Mutations in a minibinder against a CopY family regulator

A phenylalanine on one of the target's helices lay beside a stretch of leucines and isoleucines, with charged residues around its edges. This site belonged to a CopY family transcriptional regulator from Planctomycetota, possibly a single domain of it. All structures and binding changes below were predicted by computation, not observed.

Target sequence: MARPKAKQLTERELEIMHVFWQQDACGVAEVQQNLEESGRPLAYTTVSTLVKILEEKGFLEQVNDQRPYQFQAVRSFSEVSGRLISDLIERVFGGSREALLTRLFDPGQISAKERKLIESLLEQQPPEPSKQTGKSKRKPPRSS

Starting binder, 64 residues in three helices: SEEEERLEILRAFFLIAGLLAEQGNKELGRAFARLAVRRYPRQGPEAARRAKRQASRFEERISQ

Modelled complex:
Amino acid sequence: MARPKAKQLTERELEIMHVFWQQDACGVAEVQQNLEESGRPLAYTTVSTLVKILEEKGFLEQVNDQRPYQFQAVRSFSEVSGRLISDLIERVFGGSREALLTRLFDPGQISAKERKLIESLLEQQPPEPSKQTGKSKRKPPRSS
Amino acid sequence: SEEEERLEILRAFFLIAGLLAEQGNKELGRAFARLAVRRYPRQGPEAARRAKRQASRFEERISQ
């Protein structure tokens, strides 16, 4: 029932995810450097803690076994972005994608073709509910 | 709060821009990022700083 939702990411966590979506596997020092270049410097230990939290939440995975550790994203930018946008639509716009688009653009700022493209893009967002209630294991463990 | 909602909406501009770029619509994505930057005086100083940082990140992403 419980699953990580996009709204469970803090702004700091999302900024770190942007680094991983722009690069293949990278380590904490590389993330720290990227954040500094983007005008949001964080201490090495803070970045390290946030990377571990993101791994625990299922957004990153460690890809090597020896220091310095490297991580990569295991949830795509489109998957996470879709959930963030879907959560916003539900909470602020009553589930109306049209209301979101009206808030984003003044009349005439986008063509009808561009609007339809964005509407199609937004319709690809995953459903908000975590309706998968099946247990990952149906049988008891037999490791005894 | 109204400020948090405005910041989330501003973030949605950049999320949509990134999704468009992933689909090969990099120029439309860039136009969206620029539109968000033009709106930040209307969103307050925190929104302005965030929009500028996010626009820079978006440009780095699509330049790679």

Each candidate was made from, and compared with, the best design so far, called the parent sequence. All mutations were in the binder.

Candidate 1. Leu15 to Val and Gln64 to Phe left a much weaker predicted binder, with no reliable pose. Leu15, in helix 1, had packed against target Phe77, Ser81, Leu84 and Ile85, whereas the terminal Gln64 had no steady partner. The shorter valine may have underfilled this largely hydrophobic patch, although its effect was not isolated.

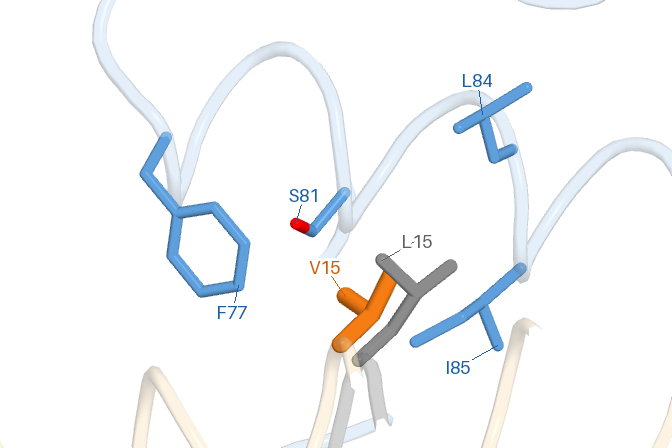
Leu15 to Val, overlaid on the parent pose near target Phe77, Ser81, Leu84 and Ile85, with the old side chain gray, the new one orange and target residues blue. In every panel, a dashed line is a polar contact in that particular model; the discussion ignores those that don't recur across predictions.

Candidate 2. For Arg11 to Gln, in helix 1, the prediction was that binding went up. Both side chains rested on target Leu14, so the contacts did not explain the gain. The mutation entered the parent sequence.

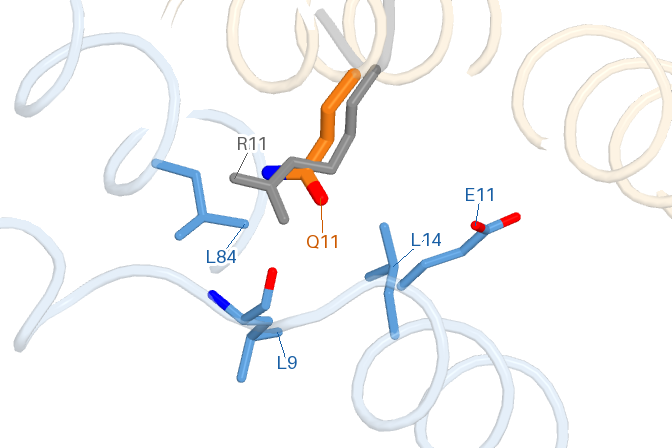
Arg11 to Gln, with target Leu9, Glu11, Leu14 and Leu84.

Candidate 3. As a result of Glu8 to Leu, Gln11 to Val, Leu19 to Lys and Gln23 to Tyr, all in helix 1, predicted affinity decreased sharply and the pose became uncertain. Glu8 had formed a salt bridge with target Arg91, and Leu19 had packed on target Phe77, Ser78, Ser81 and Leu121. Losing the bridge and burying a lysine were both plausible costs.

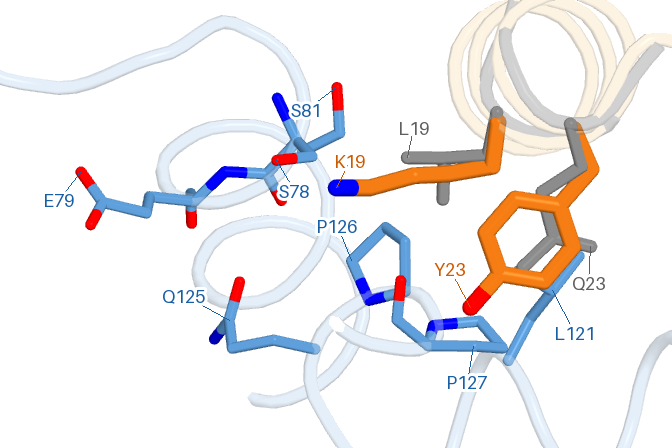
Leu19 to Lys and Gln23 to Tyr, overlaid on the parent pose near target Ser78, Ser81, Leu121 and Pro127.

Candidate 4. With Glu5 to Asp and Leu20 to Asn, modelled affinity fell steeply, and the binder could not be placed with confidence. In helix 1, Glu5 had lain against target Val92, and Leu20 against target Leu117 and Leu121. A polar amide would be a poor partner for those leucines.

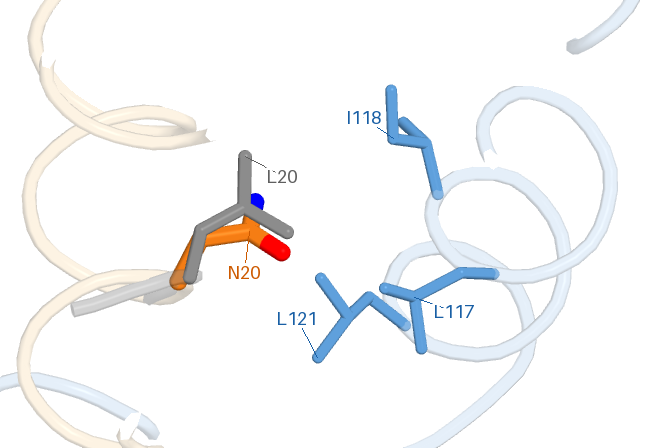
Leu20 to Asn, overlaid on the parent pose near target Leu117, Ile118 and Leu121.

Candidate 5. Glu5 to Asp, Phe13 to Ser, Leu20 to Tyr and Arg57 to Tyr were together predicted to be unfavorable. Asp5 still reached target Val92, and Tyr57, in helix 3, packed on target Glu15 and His18. However, Ser13 and Tyr20 only grazed target Leu104 and Leu121, against which their predecessors had packed. The thinner hydrophobic contact probably outweighed any gain.

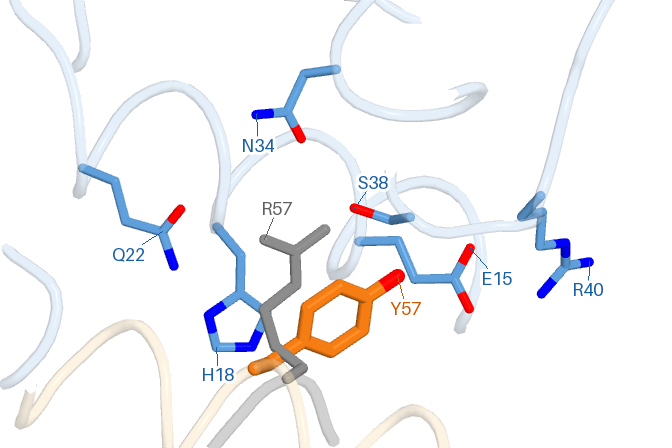
Arg57 to Tyr, with target Glu15, His18 and Arg40.

Candidate 6. After Glu4 to Arg, Asn25 to Asp, Phe32 to Tyr and Arg50 to Phe, the binder was expected to bind far more loosely, and no dependable pose emerged. Positions 4 and 25 had made little or no contact. Phe32, in helix 2, had packed on target Phe105 and Ile118, where a hydroxyl might be unwelcome, and Arg50, in helix 3, had formed a salt bridge with target Glu11.

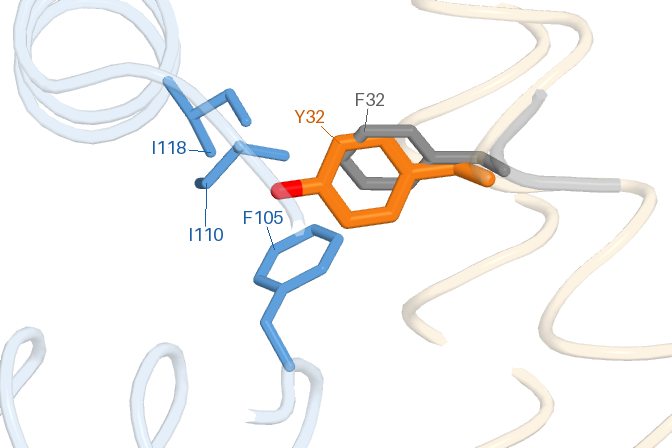
Phe32 to Tyr, overlaid on the parent pose near target Phe105, Ile110 and Ile118.

Candidate 7. Leu28 to Glu left a far weaker binder in the model, without a trustworthy pose. This helix 2 leucine had packed against target Glu114, so the mutation probably exchanged nonpolar contact for repulsion between carboxylates.

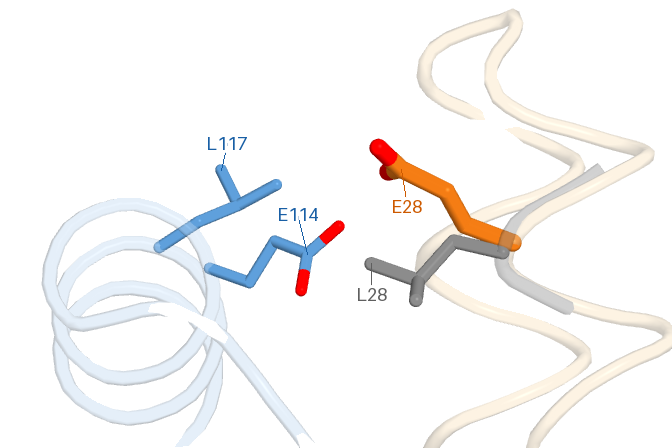
Leu28 to Glu, overlaid on the parent pose near target Glu114 and Leu117.

Candidate 8. For Arg39 to Met and Gln54 to His, predicted binding was sharply down and the pose was unresolved. Arg39, in helix 2, had hydrogen-bonded to the backbone of target Leu104 and formed a salt bridge with target Asp106, neither of which methionine could reproduce. Gln54 had only brushed target Glu11, making Arg39 the likelier loss.

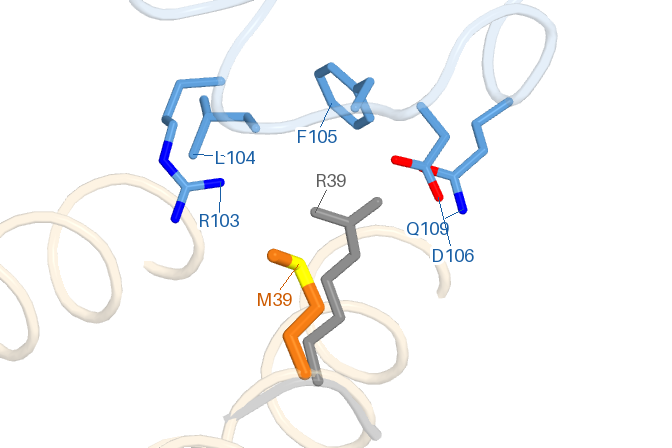
Arg39 to Met, overlaid on the parent pose near target Arg103, Leu104 and Asp106.

Candidate 9. As a result of Gln23 to Asn, computed affinity decreased greatly, leaving no credible pose. Gln23, at the end of helix 1, had rested on target Leu121 and Pro127. Asparagine is shorter and less suited to helices, but these contacts did not account for so large an effect.

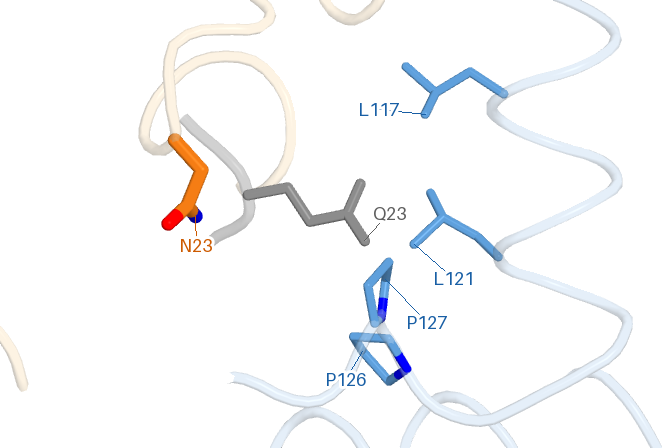
Gln23 to Asn, overlaid on the parent pose near target Leu121 and Pro127.

Candidate 10. When Leu15 was changed to Glu, predicted affinity fell heavily and the binder's placement became unreliable. A carboxylate among target Phe77, Leu84 and Ile85 would shed water without finding a countercharge. This single mutation supported the reading that the patch needed a well-fitting hydrophobic side chain.

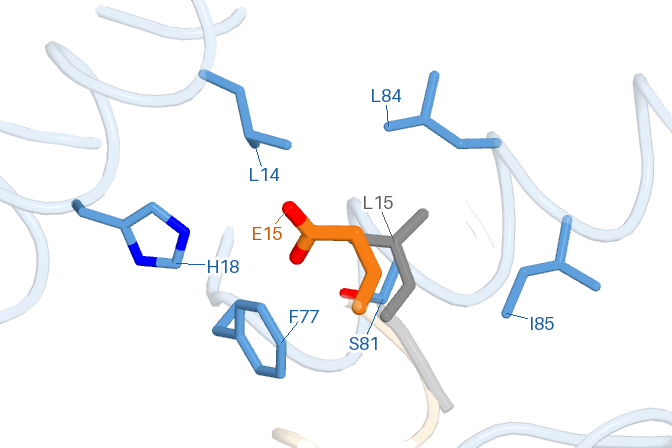
Leu15 to Glu, overlaid on the parent pose near target Phe77, Ser81, Leu84 and Ile85.

Candidate 11. Arg6 to Glu and Ala12 to Val, both in helix 1, were computed to be favorable. Arg6 had lacked a steady partner, whereas Glu6 formed a salt bridge with target Arg103. Ala12 had scarcely reached target Leu88, whereas Val12 packed on target Ile85, Leu88 and Leu100. Either could have supplied the gain, which came despite the loss of contacts including the bridge from Arg39 to target Asp106. Both were carried forward.

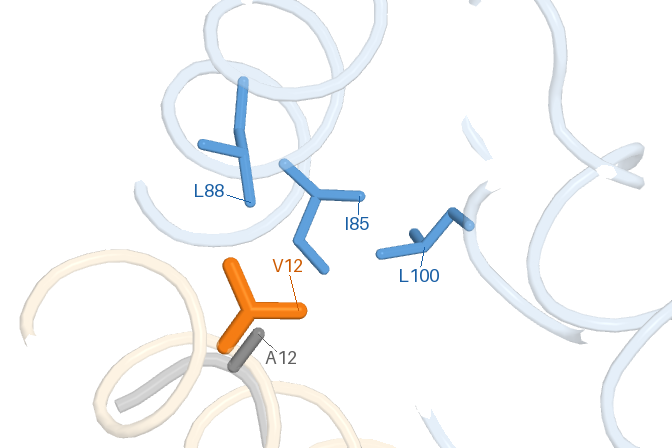
Ala12 to Val, with target Ile85, Leu88 and Leu100.

Candidate 12. After Leu15 to Lys, Glu60 to Met, Arg61 to Tyr and Gln64 to Phe, much looser binding was expected, with no settled pose. Positions 60 and 64 had been marginal, and Arg61 had packed on target His18 and Gln22. A charge in the hydrophobic patch around position 15 was again the likeliest cause.

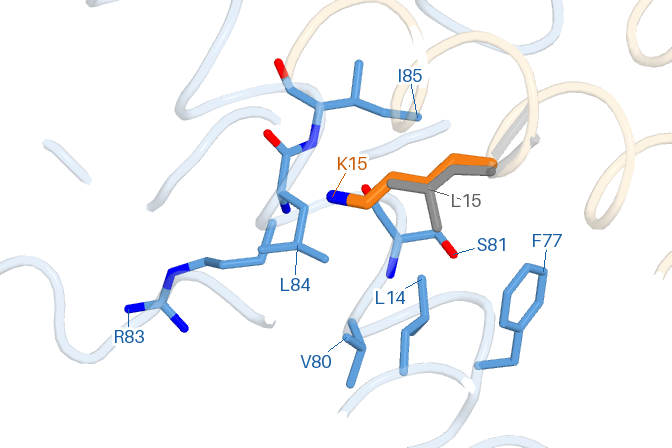
Leu15 to Lys, overlaid on the parent pose near target Phe77, Ser81, Leu84 and Ile85.

Candidate 13. Glu4 to Asp, Ile9 to Leu, Glu22 to Asp and Arg53 to Glu left a weaker predicted binder. Position 4 still had no steady partner, and Leu9 added target Leu104 to its packing on target Phe93 and Arg103. Asp22 largely withdrew from target Phe77, while position 53 traded a salt bridge with target Glu11 for one with target Arg40. These mixed changes identified no single cause.

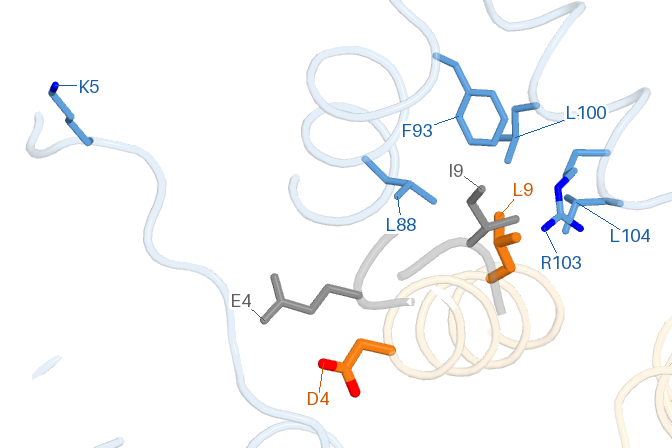
Ile9 to Leu and Glu4 to Asp, with target Lys5, Phe93, Arg103 and Leu104.

Candidate 14. For Leu35 to Asn and Arg57 to Phe, modelled binding was down. In helix 2, packing by Leu35 on target Phe105 and Gln109 gave way to hydrogen bonds with target Gln109 and the Leu104 backbone. Phe57 lost the arginine's hydrogen bond to target Ser38 and lay against target Glu15, His18 and Arg40, a polar surface that may not suit an aromatic ring.

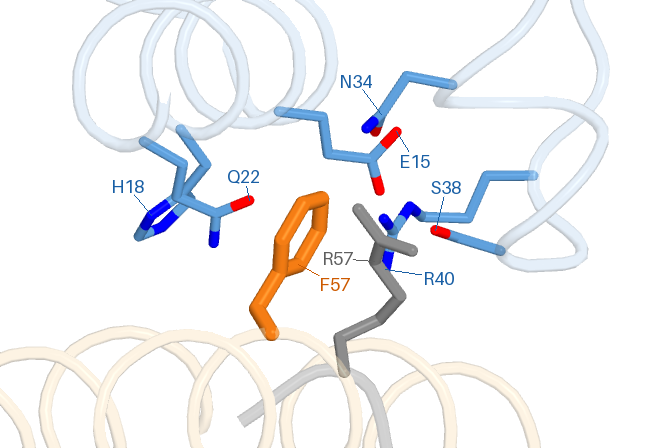
Arg57 to Phe, with target Glu15, His18, Ser38 and Arg40.

Candidate 15. With Gly18 to Asp, in helix 1, predicted affinity held. The aspartate packed on target Phe77, which glycine had hardly touched, but the added contact brought no clear benefit. The parent sequence was retained.

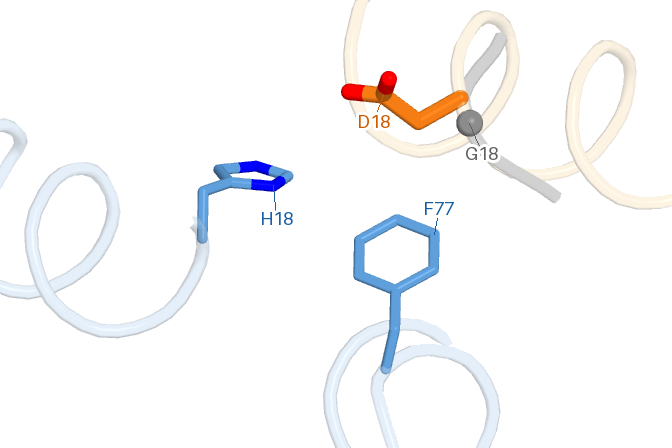
Gly18 to Asp, with target His18 and Phe77.

Candidate 16. Through Gly18 to Asp, Phe32 to Leu, Leu35 to Asn and Gln54 to Met, computed affinity rose. Leu32 packed on target Leu104 and Phe105, where Phe32 had met target Phe105 and Ile118, and Asn35 again hydrogen-bonded to target Gln109 and the Leu104 backbone. Asp18 rested on target Phe77, while position 54 loosened its contact with target Glu11. All four mutations entered the parent sequence.

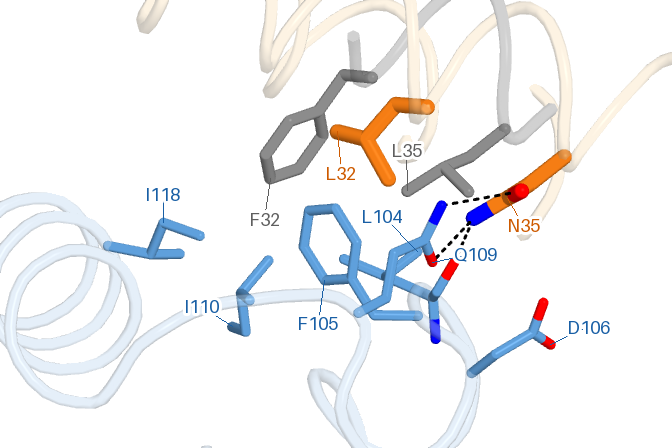
Leu35 to Asn and Phe32 to Leu, with target Leu104, Phe105, Gln109 and Ile118.

Candidate 17. Leu32 to Phe, a reversion, was predicted to be unfavorable. The ring reached more of the target, adding Leu101 and Ile118, but binder Asn35 lost its backbone hydrogen bond and binder Leu28 lost contact with target Phe105. The smaller leucine apparently let its neighbors seat properly. This may also explain why Asn35 had not fared well beside Phe32 in candidate 14.

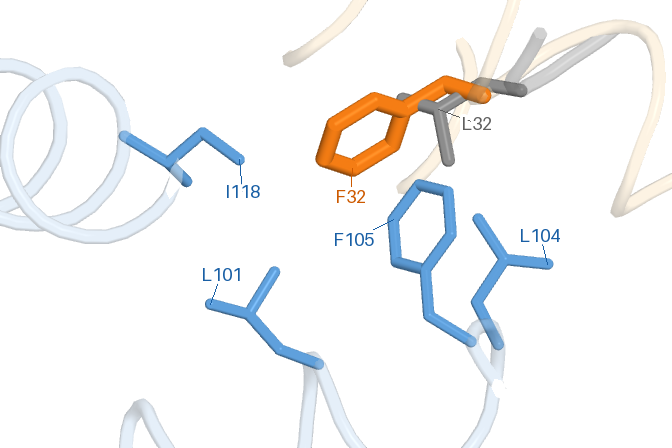
Leu32 to Phe, with target Leu101, Leu104, Phe105 and Ile118.

Candidate 18. After Phe13 to Tyr and Glu60 to Asp, the binder was expected to bind much as before. Tyr13 preserved the packing on target Leu104, and Asp60 gave up only a glancing contact with target Ser38. Neither was carried forward.

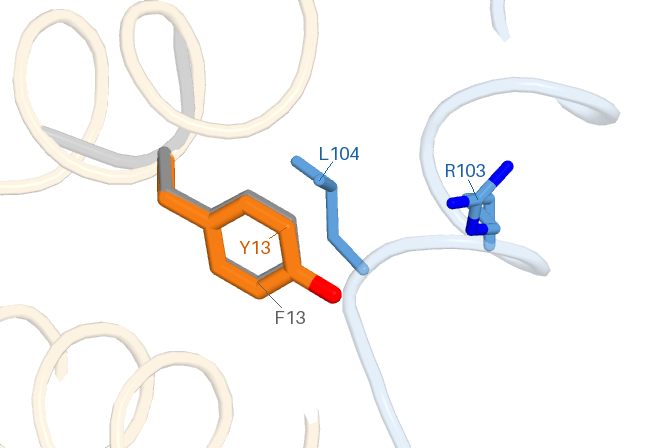
Phe13 to Tyr, with target Arg103 and Leu104.

The best design was candidate 16, which had a confidently modelled interface and was predicted to bind far better than the start. It carried Arg6 to Glu, Arg11 to Gln, Ala12 to Val, Gly18 to Asp, Phe32 to Leu, Leu35 to Asn and Gln54 to Met.

Final sequence: SEEEEELEILQVFFLIADLLAEQGNKELGRALARNAVRRYPRQGPEAARRAKRMASRFEERISQ

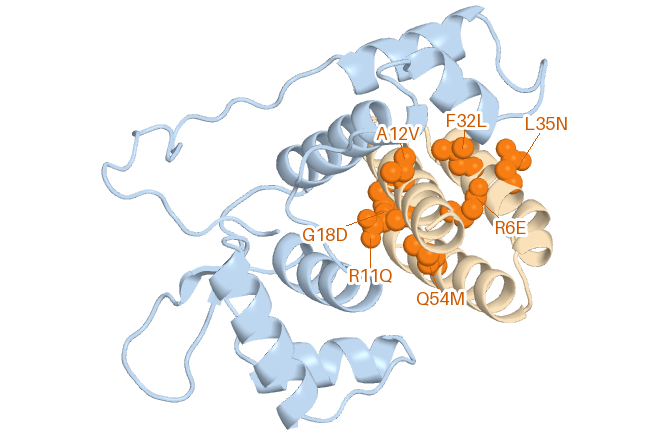
The final complex, with the target pale blue, the binder pale orange and side chains that differ from the start as orange spheres.

Overall, the predictions favored a hydrophobic face on binder helix 1. Leu15 and Leu19 met target Phe77, Ile9 and Val12 met target Leu88, an aromatic residue at position 13 met target Leu104, and Ile16 and Leu20 met target Leu122 and Leu121. Single mutations supported glutamine at positions 11 and 23, and leucine at 15, 28 and, in the final background, 32.

Around this core, the favored designs placed Glu6 and Glu8 opposite target Arg103 and Arg91, hydrogen-bond donors Asn35 and Arg39 at the target Leu104 backbone, and helix 3 arginines near target Glu11, although none of these was tested alone. The predictions argued against charge at position 15, an acid facing target Glu114, a shorter amide at position 23, and bulk at position 32 that added contact at its neighbors' expense.